# Substitutions in an antibody Fv against a BolA family protein

The target is a BolA family protein from Gammaproteobacteria: MNIEQMKDKLENALQLDECIVKGENGHFQVIAVSDIFTPLTRVKKQQLIYAVFVDEIATNAIHALTIKALTPAEWQKQKHFI

The starting Fv, with heavy (HC) and light (LC) chains each numbered sequentially: VH: QVQLQESGPGLVKPSETLSLTCTVSGGSDSSDVIIDGWIRQPPGKGLEWIGSIYDGYLISYNPSLKSRVTISVDTSKNQFSLKMNSMTAADTAVYYCARNDYNIKYSSGSLSLTLENYWGQGTLVTVSS VL: QSALTQPPSVSGAPGQRVAISCTGSSANIGGGRAVHWYQQLPRTAPKLLIYGNTKRASGVPDRFSGSQSGTSASLVITGLQPEDEADYFCQSTEGEPPNVVFGTGTKVTVL

Backbone model:
């Protein structure tokens, strides 16, 4: 599983304004930006991203996954510091 | 213990719409990811996936059935449902609902995952005039 | 590929080892999609045995094991017992959004 495939999975599963995937060798970071996150708690945002990758986590293709699930407003405030 | 139960008619006339509901009881609110689905099995034959619901936001359908299938969720009743239009004799099968309940832990810099899988007992749907 | 290919039947005497193959493609097993295995006893719903290629489901004895290599997966039953007589199905996914694909099924007969 490479970062381009991960980005494609996220974009096909979720309505995202921005999607950035970094990492290699089972250690990845995801930054996902969408209004879909507005009603969600931090835990529920994380769970939505995990749902996309349950197979890769189950097979150990993903060992570590750092998630930033942001609203567009949060993205505007944070994008220069990420 | 989580239990799933299918409900709906056992007999459907050709060209009519099948409507089934799966009621989930005994569930835990500690789950990280829930994926629910419908699967069918013609008598004496293999399993055919119909569609799945990912945490209530994403629904995926078998491409060969997609044009006549709708899956929906009623979280207030812990239910999810199947509608299948234009039933024919080829649709005679046992219909199952199923749940995958994933728990994901992140400790010592590593993810781990466990899966609990549950099936209803199945309901035979016969398509006959 | 709308189905994963399994042998229609395998058999063994009590105490023996049987193996069930599950052949897919680069679109599913070969593309890093997880393989799950189910046991279906007569007139019952399937029961999960193995998930994530190799992990045993809760309560499943260690004589059941799973593996994956390339575009194929395998379920091995050691110490075959009369109660293992059942149908066995593999399952993977393909595409985005994921489509579930089942194997054609294998009947295990205990001689």
């Amino acid at each position: 599983m490479n970062i381009e495939q991960m980005k494609d999975k996220l974009e096909n599963a979720l309505q995202l304004d921005e999607c950035i995937v970094k990492g290699e060798n089972g250690h990845f970071q995801v930054i996902a930006v969408s209004d879909i996150f507005t009603p969600l708690t931090r835990v529920k945002k994380q769970q939505l991203i995990y749902a996309v990758f349950v197979d890769e986590i189950a097979t150990n293709a993903i060992h570590a996954l750092t998630i930033k699930a942001l609203t567009p407003a949060e993205w505007q405030k944070q994008k220069h510091f990420i | 213990q989580v239990q799933l139960q299918e409900s709906g008619p056992g007999l459907v006339k050709p060209s009519e719409t099948l409507s089934l509901t799966c009621t989930v009881s005994g569930g835990s609110d500690s789950s990280d990811v829930i994926i629910d689905g419908w699967i069918r099995q013609p008598p004496g034959k293999g399993l055919e996936w119909i569609g799945s619901i990912y945490d209530g936001y994403l629904i995926s359908y078998n491409p060969s059935l997609k044009s006549r299938v709708t899956i929906s969720v009623d979280t207030s009743k812990n239910q999810f449902s199947l509608k299948m239009n234009s039933m024919t004799a080829a649709d005679t099968a046992v219909y199952y609902c199923a749940r995958n309940d994933y728990n994901i832990k992140y400790s010592s810099g590593s993810l781990s995952l466990t899966l609990e899988n549950y099936w209803g007992q199945g309901t035979l749907v016969t398509v006959s005039s | 590929q709308s189905a994963l290919t399994q042998p229609p039947s395998v058999s063994g005497a009590p105490g023996q080892r049987v193996a069930i193959s599950c052949t897919g493609s680069s679109a599913n097993i070969g593309g890093g999609r997880a393989v799950h295995w189910y046991q279906q006893l007569p007139r019952t719903a399937p029961k999960l045995l193995i998930y994530g290629n190799t992990k045993r489901a809760s309560g499943v004895p260690d004589r059941f094991s799973g593996s994956q290599s390339g575009t194929s997966a395998s379920l091995v039953i050691t110490g075959l017992q009369p109660e293992d007589e059942a149908d066995y199905f593999c399952q993977s996914t393909e595409g985005e959004p994921p489509n579930v694909v089942f194997g054609t099924g294998t009947k295990v007969t205990v001689l």

All structures and binding outcomes here are computed, not measured.

## Trial 1

The variant with HC D32->N, HC V33->S and LC E96->Y is predicted to engage the target less strongly than the incumbent, the starting design. In CDR-H1, HC N32 loses the aspartate's hydrogen bond to target Q47. HC S33 bonds to Q47 but gives up the valine's packing on target Y50 and V54, possibly a poor exchange. LC Y96 touches target K9 and N12, as the glutamate does.

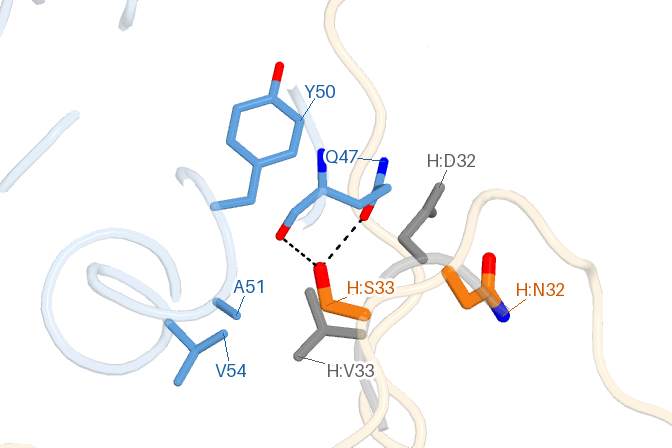
HC V33->S and D32->N near target Q47, Y50, A51 and V54, with old side chains gray, new ones orange and target residues blue. Dashes in these pictures mark polar contacts in a single prediction; the text counts only contacts that most of the models share.

## Trial 2

With HC S31->G, LC G52->T and LC N53->H, the binder is expected to bind less readily. HC G31 and LC H53 remain peripheral. In CDR-L2, LC T52 rests on target A58 and T59, which the glycine only grazes. Meanwhile HC L111 loses target Y50 and HC L113 loses target V54, so the added bulk may disturb CDR-H3 packing.

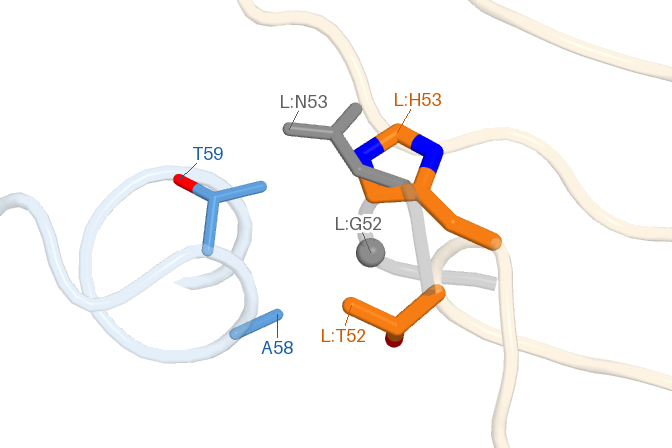
LC G52->T and N53->H beside target A58 and T59.

## Trial 3

When HC Y102->S, HC L111->F and LC T93->S are applied, modelled binding weakens. LC S93 preserves a hydrogen bond to target D55, and HC F111 extends the leucine's contacts to target I62 and L65. However, the small HC S102 scarcely reaches target V54, which HC L113 also loses. Uncovering this hydrophobic side chain may be costly.

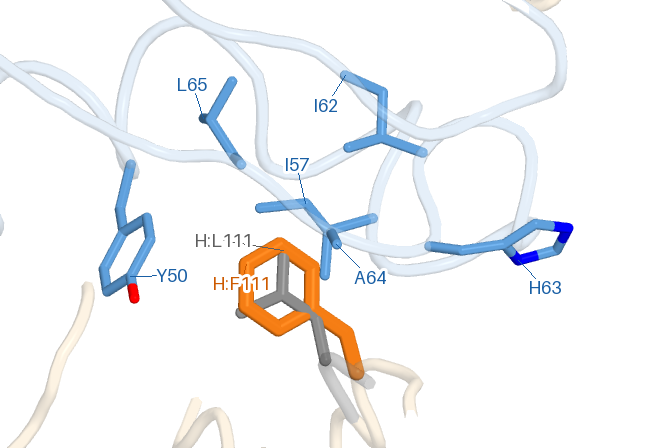
HC L111->F among target Y50, I57, I62, H63, A64 and L65.

## Trial 4

Introduced together, LC G32->S, A34->V and G52->V are a major setback for predicted binding. LC S32 makes no lasting contact, LC V34 lies against target D55 as the alanine does, and LC V52 meets target A58. HC L111 again loses target Y50. Branched side chains may crowd this edge, but the contacts do not explain so large a drop.

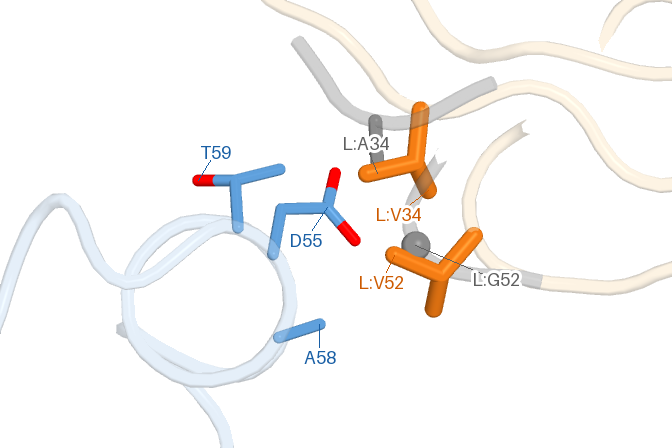
LC A34->V and G52->V near target D55, A58 and T59.

## Trial 5

The variant with HC Y57->W and LC G52->L is predicted to engage the target far less strongly. The incumbent's HC Y57, in CDR-H2, lies on target L48. Both replacements add bulk and either could obstruct the fit, but the variant cannot be placed reliably enough to tell.

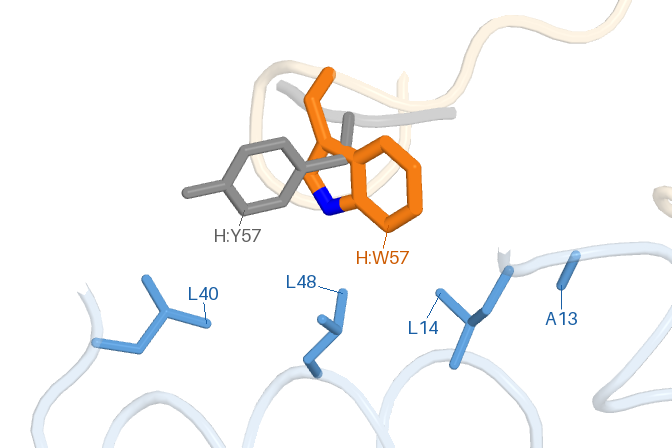
HC Y57->W, overlaid on the earlier pose, near target A13, L14, L40 and L48.

## Trial 6

With HC Y106->I and LC E96->N, the binder is expected to bind about as before. HC I106 gives up the tyrosine's contact with target A64. In CDR-L3, LC N96 keeps target K9 and N12 and adds a hydrogen bond to target D8. These changes may be minor or may cancel out. The starting design remains the incumbent.

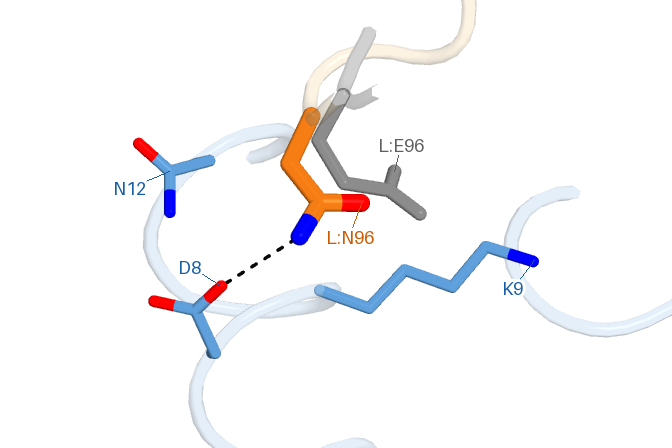
LC E96->N beside target D8, K9 and N12.

## Trial 7

When HC L111->A and LC G52->R are applied, modelled binding weakens sharply, and no dependable pose emerges. The incumbent's HC L111 nestles among target Y50, I57, H63 and A64, a space alanine probably cannot fill. Arginine also puts a long, charged side chain at LC 52, so either substitution could be responsible.

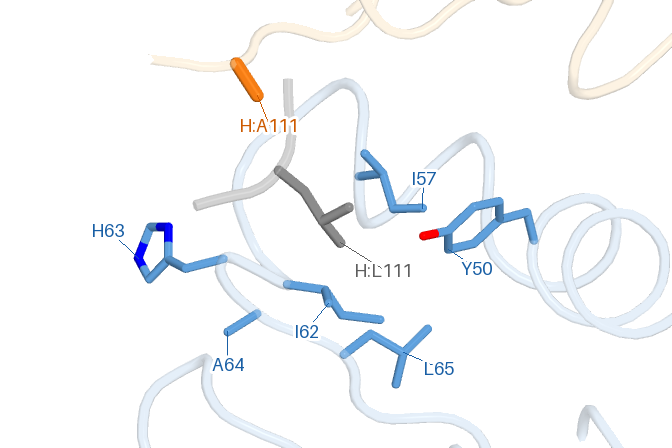
HC L111->A, overlaid on the earlier pose, among target Y50, I57, I62, H63, A64 and L65.

## Trial 8

Together, HC V33->P, G109->V and L111->G are a major setback for predicted binding. HC P33 retains target Y50 and A51 but loses V54. HC G111 loses all the leucine's packing and its backbone hydrogen bond to target H63. HC V109 takes over that bond, which suggests that backbone pairing alone cannot make up for lost hydrophobic contact.

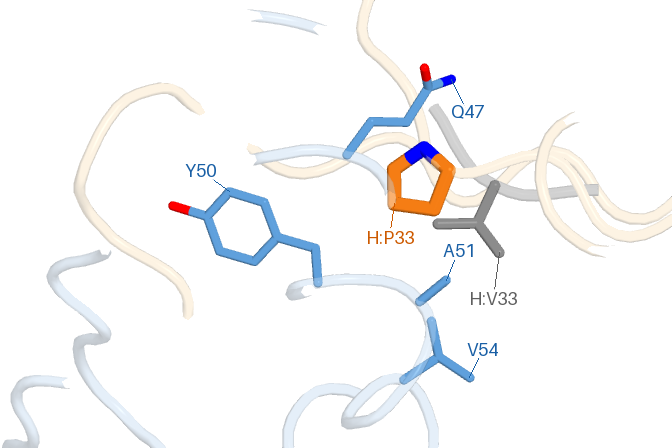
HC V33->P near target Q47, Y50, A51 and V54.

## Trial 9

The variant with HC D55->P and Y106->L is predicted to engage the target more strongly and becomes the incumbent. In CDR-H2, HC P55 settles on target A51, which the aspartate only brushes. A nonpolar ring plausibly suits this helix face better than a charge. HC L106 has no stable contact and HC Y57 loses target L48, while the LC A34 backbone gains a hydrogen bond to target D55.

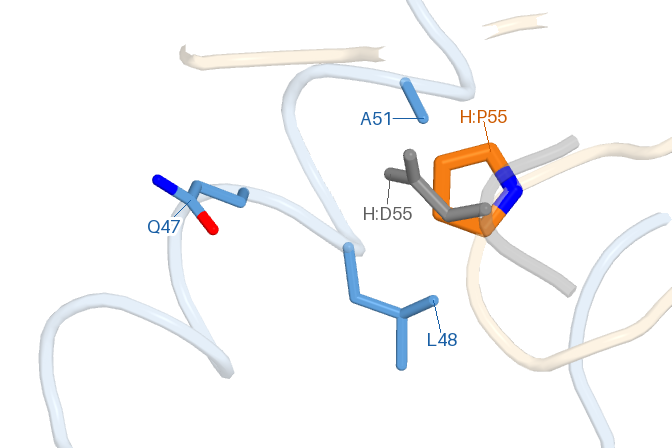
HC D55->P beside target Q47, L48 and A51.

## Trial 10

With HC G56->R and L111->P, the binder is expected to bind less readily than the new incumbent. HC R56 gains packing on target I36 and L48, but HC P111 loses target Y50 and L65. Proline has no backbone NH to donate, and the hydrogen bond to target H63 disappears too. These losses may outweigh the arginine's gains.

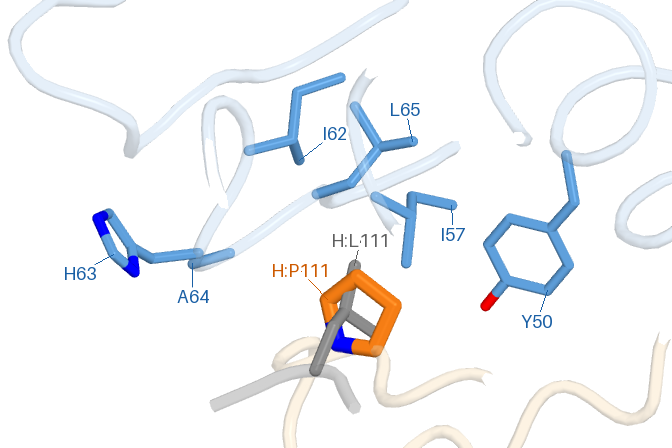
HC L111->P among target Y50, I57, I62, H63, A64 and L65.

## Trial 11

When HC P55->K and Y102->W are applied, modelled binding weakens. HC W102 keeps target V54 and reaches A58, but HC K55 abandons target A51, and LC A34 loses its bond to target D55. This fits a preference for a compact, nonpolar residue at HC 55, although the tryptophan may share responsibility.

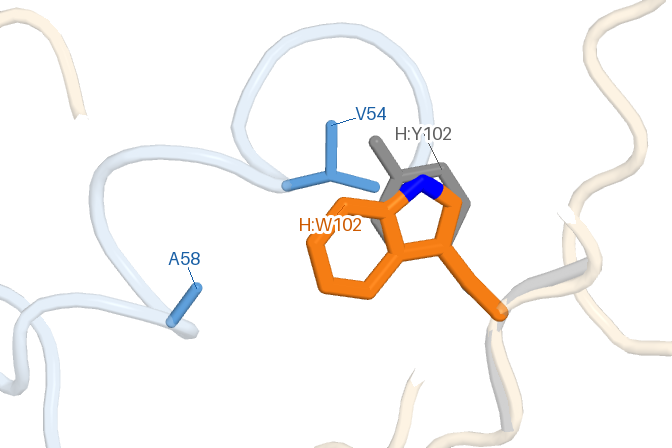
HC Y102->W beside target V54 and A58.

## Trial 12

Together, HC L106->Y, LC T54->N and LC P98->T are roughly neutral for predicted binding and are not kept. The restored tyrosine hydrogen-bonds to the backbone of target L65, while neither LC position makes steady contact, before or after. Since undoing the leucine costs little here, HC P55 is the likelier source of the gain in trial 9.

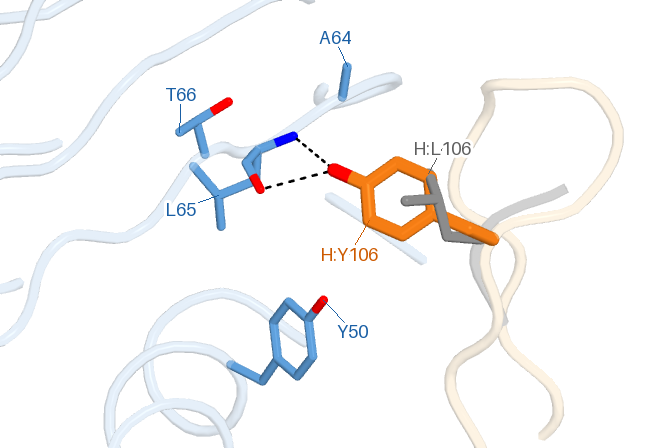
HC L106->Y near target Y50, A64, L65 and T66.

## Trial 13

The variant with HC I35->H and S110->G is predicted to engage the target less strongly. HC H35 just reaches target A51 and V54, where the isoleucine makes no steady contact, and HC G110 skims target H63 as the serine does. The contacts leave the decline unexplained; loop shape or flexibility may be involved.

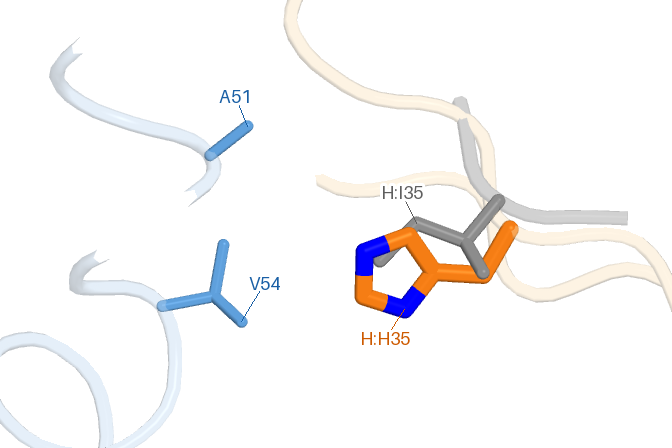
HC I35->H near target A51 and V54.

## Trial 14

With HC L58->D, G109->L and L111->F, the binder is expected to bind less readily. HC D58 and L109 stay marginal, like the residues they replace. HC F111 adds target I62 and keeps the backbone bond to H63, yet HC L113 loses target V54, as in trial 3. The larger ring may displace the nearby leucine, though it is never tested alone.

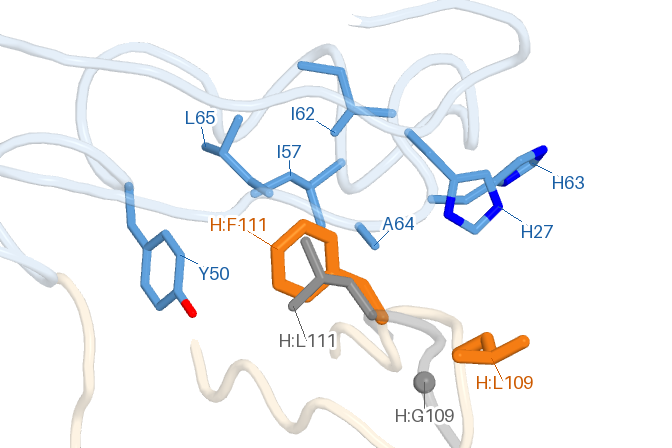
HC L111->F and G109->L near target H27, Y50, I57, I62, H63, A64 and L65.

## Trial 15

When HC G56->L, HC L113->H and LC G52->M are applied, modelled binding weakens sharply and the pose becomes uncertain. The incumbent's HC L113 covers target V54, I57 and A58, a nonpolar patch that probably suits histidine poorly. Two glycines also gain side chains, so crowding is another possible cause.

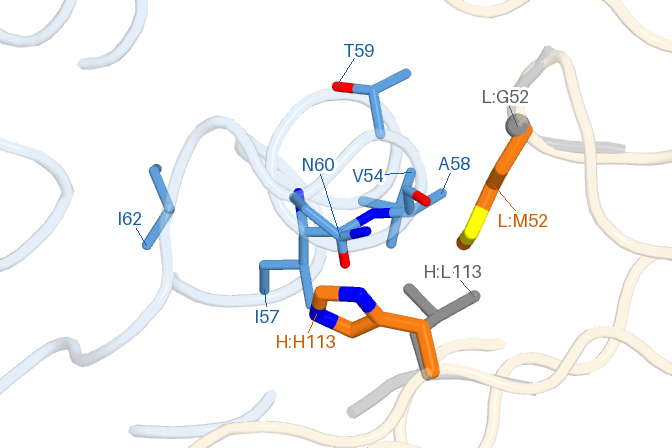
HC L113->H and LC G52->M, overlaid on the earlier pose, near target V54, I57, A58, T59, N60 and I62.

## Trial 16

Together, HC S31->G, LC E96->K and LC P98->T improve predicted binding, and this variant becomes the incumbent. LC K96 gives up target K9, keeps N12 and forms a salt bridge with D8, an attraction glutamate cannot offer. LC T98 only grazes target K9. HC G31 keeps the serine's backbone hydrogen bond to target Q47, now joined by the HC S30 and D32 backbones, while HC V33 trades target V54 for Q47. Both the salt bridge and these bonds could contribute.

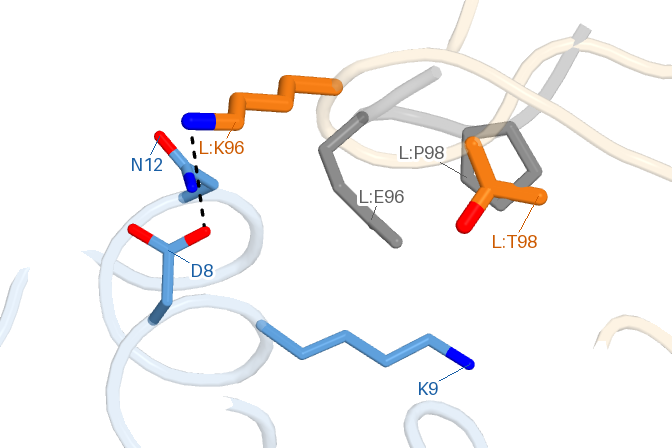
LC E96->K and P98->T near target D8, K9 and N12.

## What this target wants from a binder

The best design overall comes from trial 16 and is predicted to bind better than the start. It carries HC S31->G, D55->P and Y106->L, with LC E96->K and P98->T: VH: QVQLQESGPGLVKPSETLSLTCTVSGGSDSGDVIIDGWIRQPPGKGLEWIGSIYPGYLISYNPSLKSRVTISVDTSKNQFSLKMNSMTAADTAVYYCARNDYNIKLSSGSLSLTLENYWGQGTLVTVSS VL: QSALTQPPSVSGAPGQRVAISCTGSSANIGGGRAVHWYQQLPRTAPKLLIYGNTKRASGVPDRFSGSQSGTSASLVITGLQPEDEADYFCQSTEGKPTNVVFGTGTKVTVL

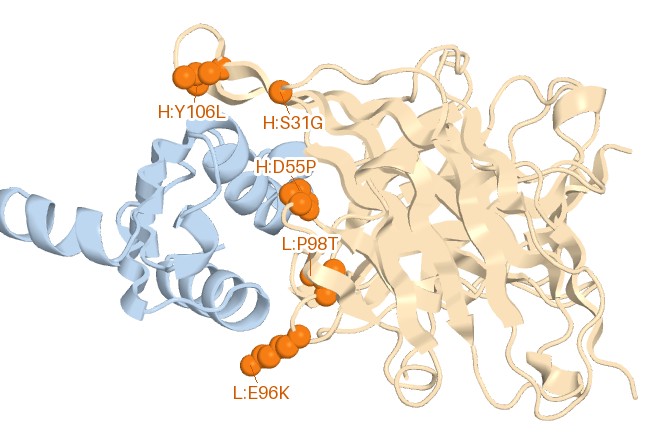
The final complex, with the target pale blue, the binder pale orange and side chains that differ from the start as orange spheres.

Because substitutions are always tested in groups, individual preferences are inferences. The predictions favor a hydrophobic core from CDR-H3: HC L111 among target Y50, I57, H63 and A64, with its backbone bond to H63 intact; HC L113 across target V54, I57 and A58; HC Y102 on target V54; and HC I104 on target Y50. Nearby, they favor compact, nonpolar HC V33 and P55 against target A51, with the CDR-H1 backbone bonding to target Q47.

At the rim, the best model pairs positive LC K96 with target D8, keeps small LC A34 against target D55, and bonds LC K55 to the backbone of target A58. HC 106 appears tolerant.

The predictions argue against replacing either HC L111 or L113, and against adding a side chain at LC G52, since every variant that does so fares worse. Extra contacts seem of little value when they come at the expense of the core packing.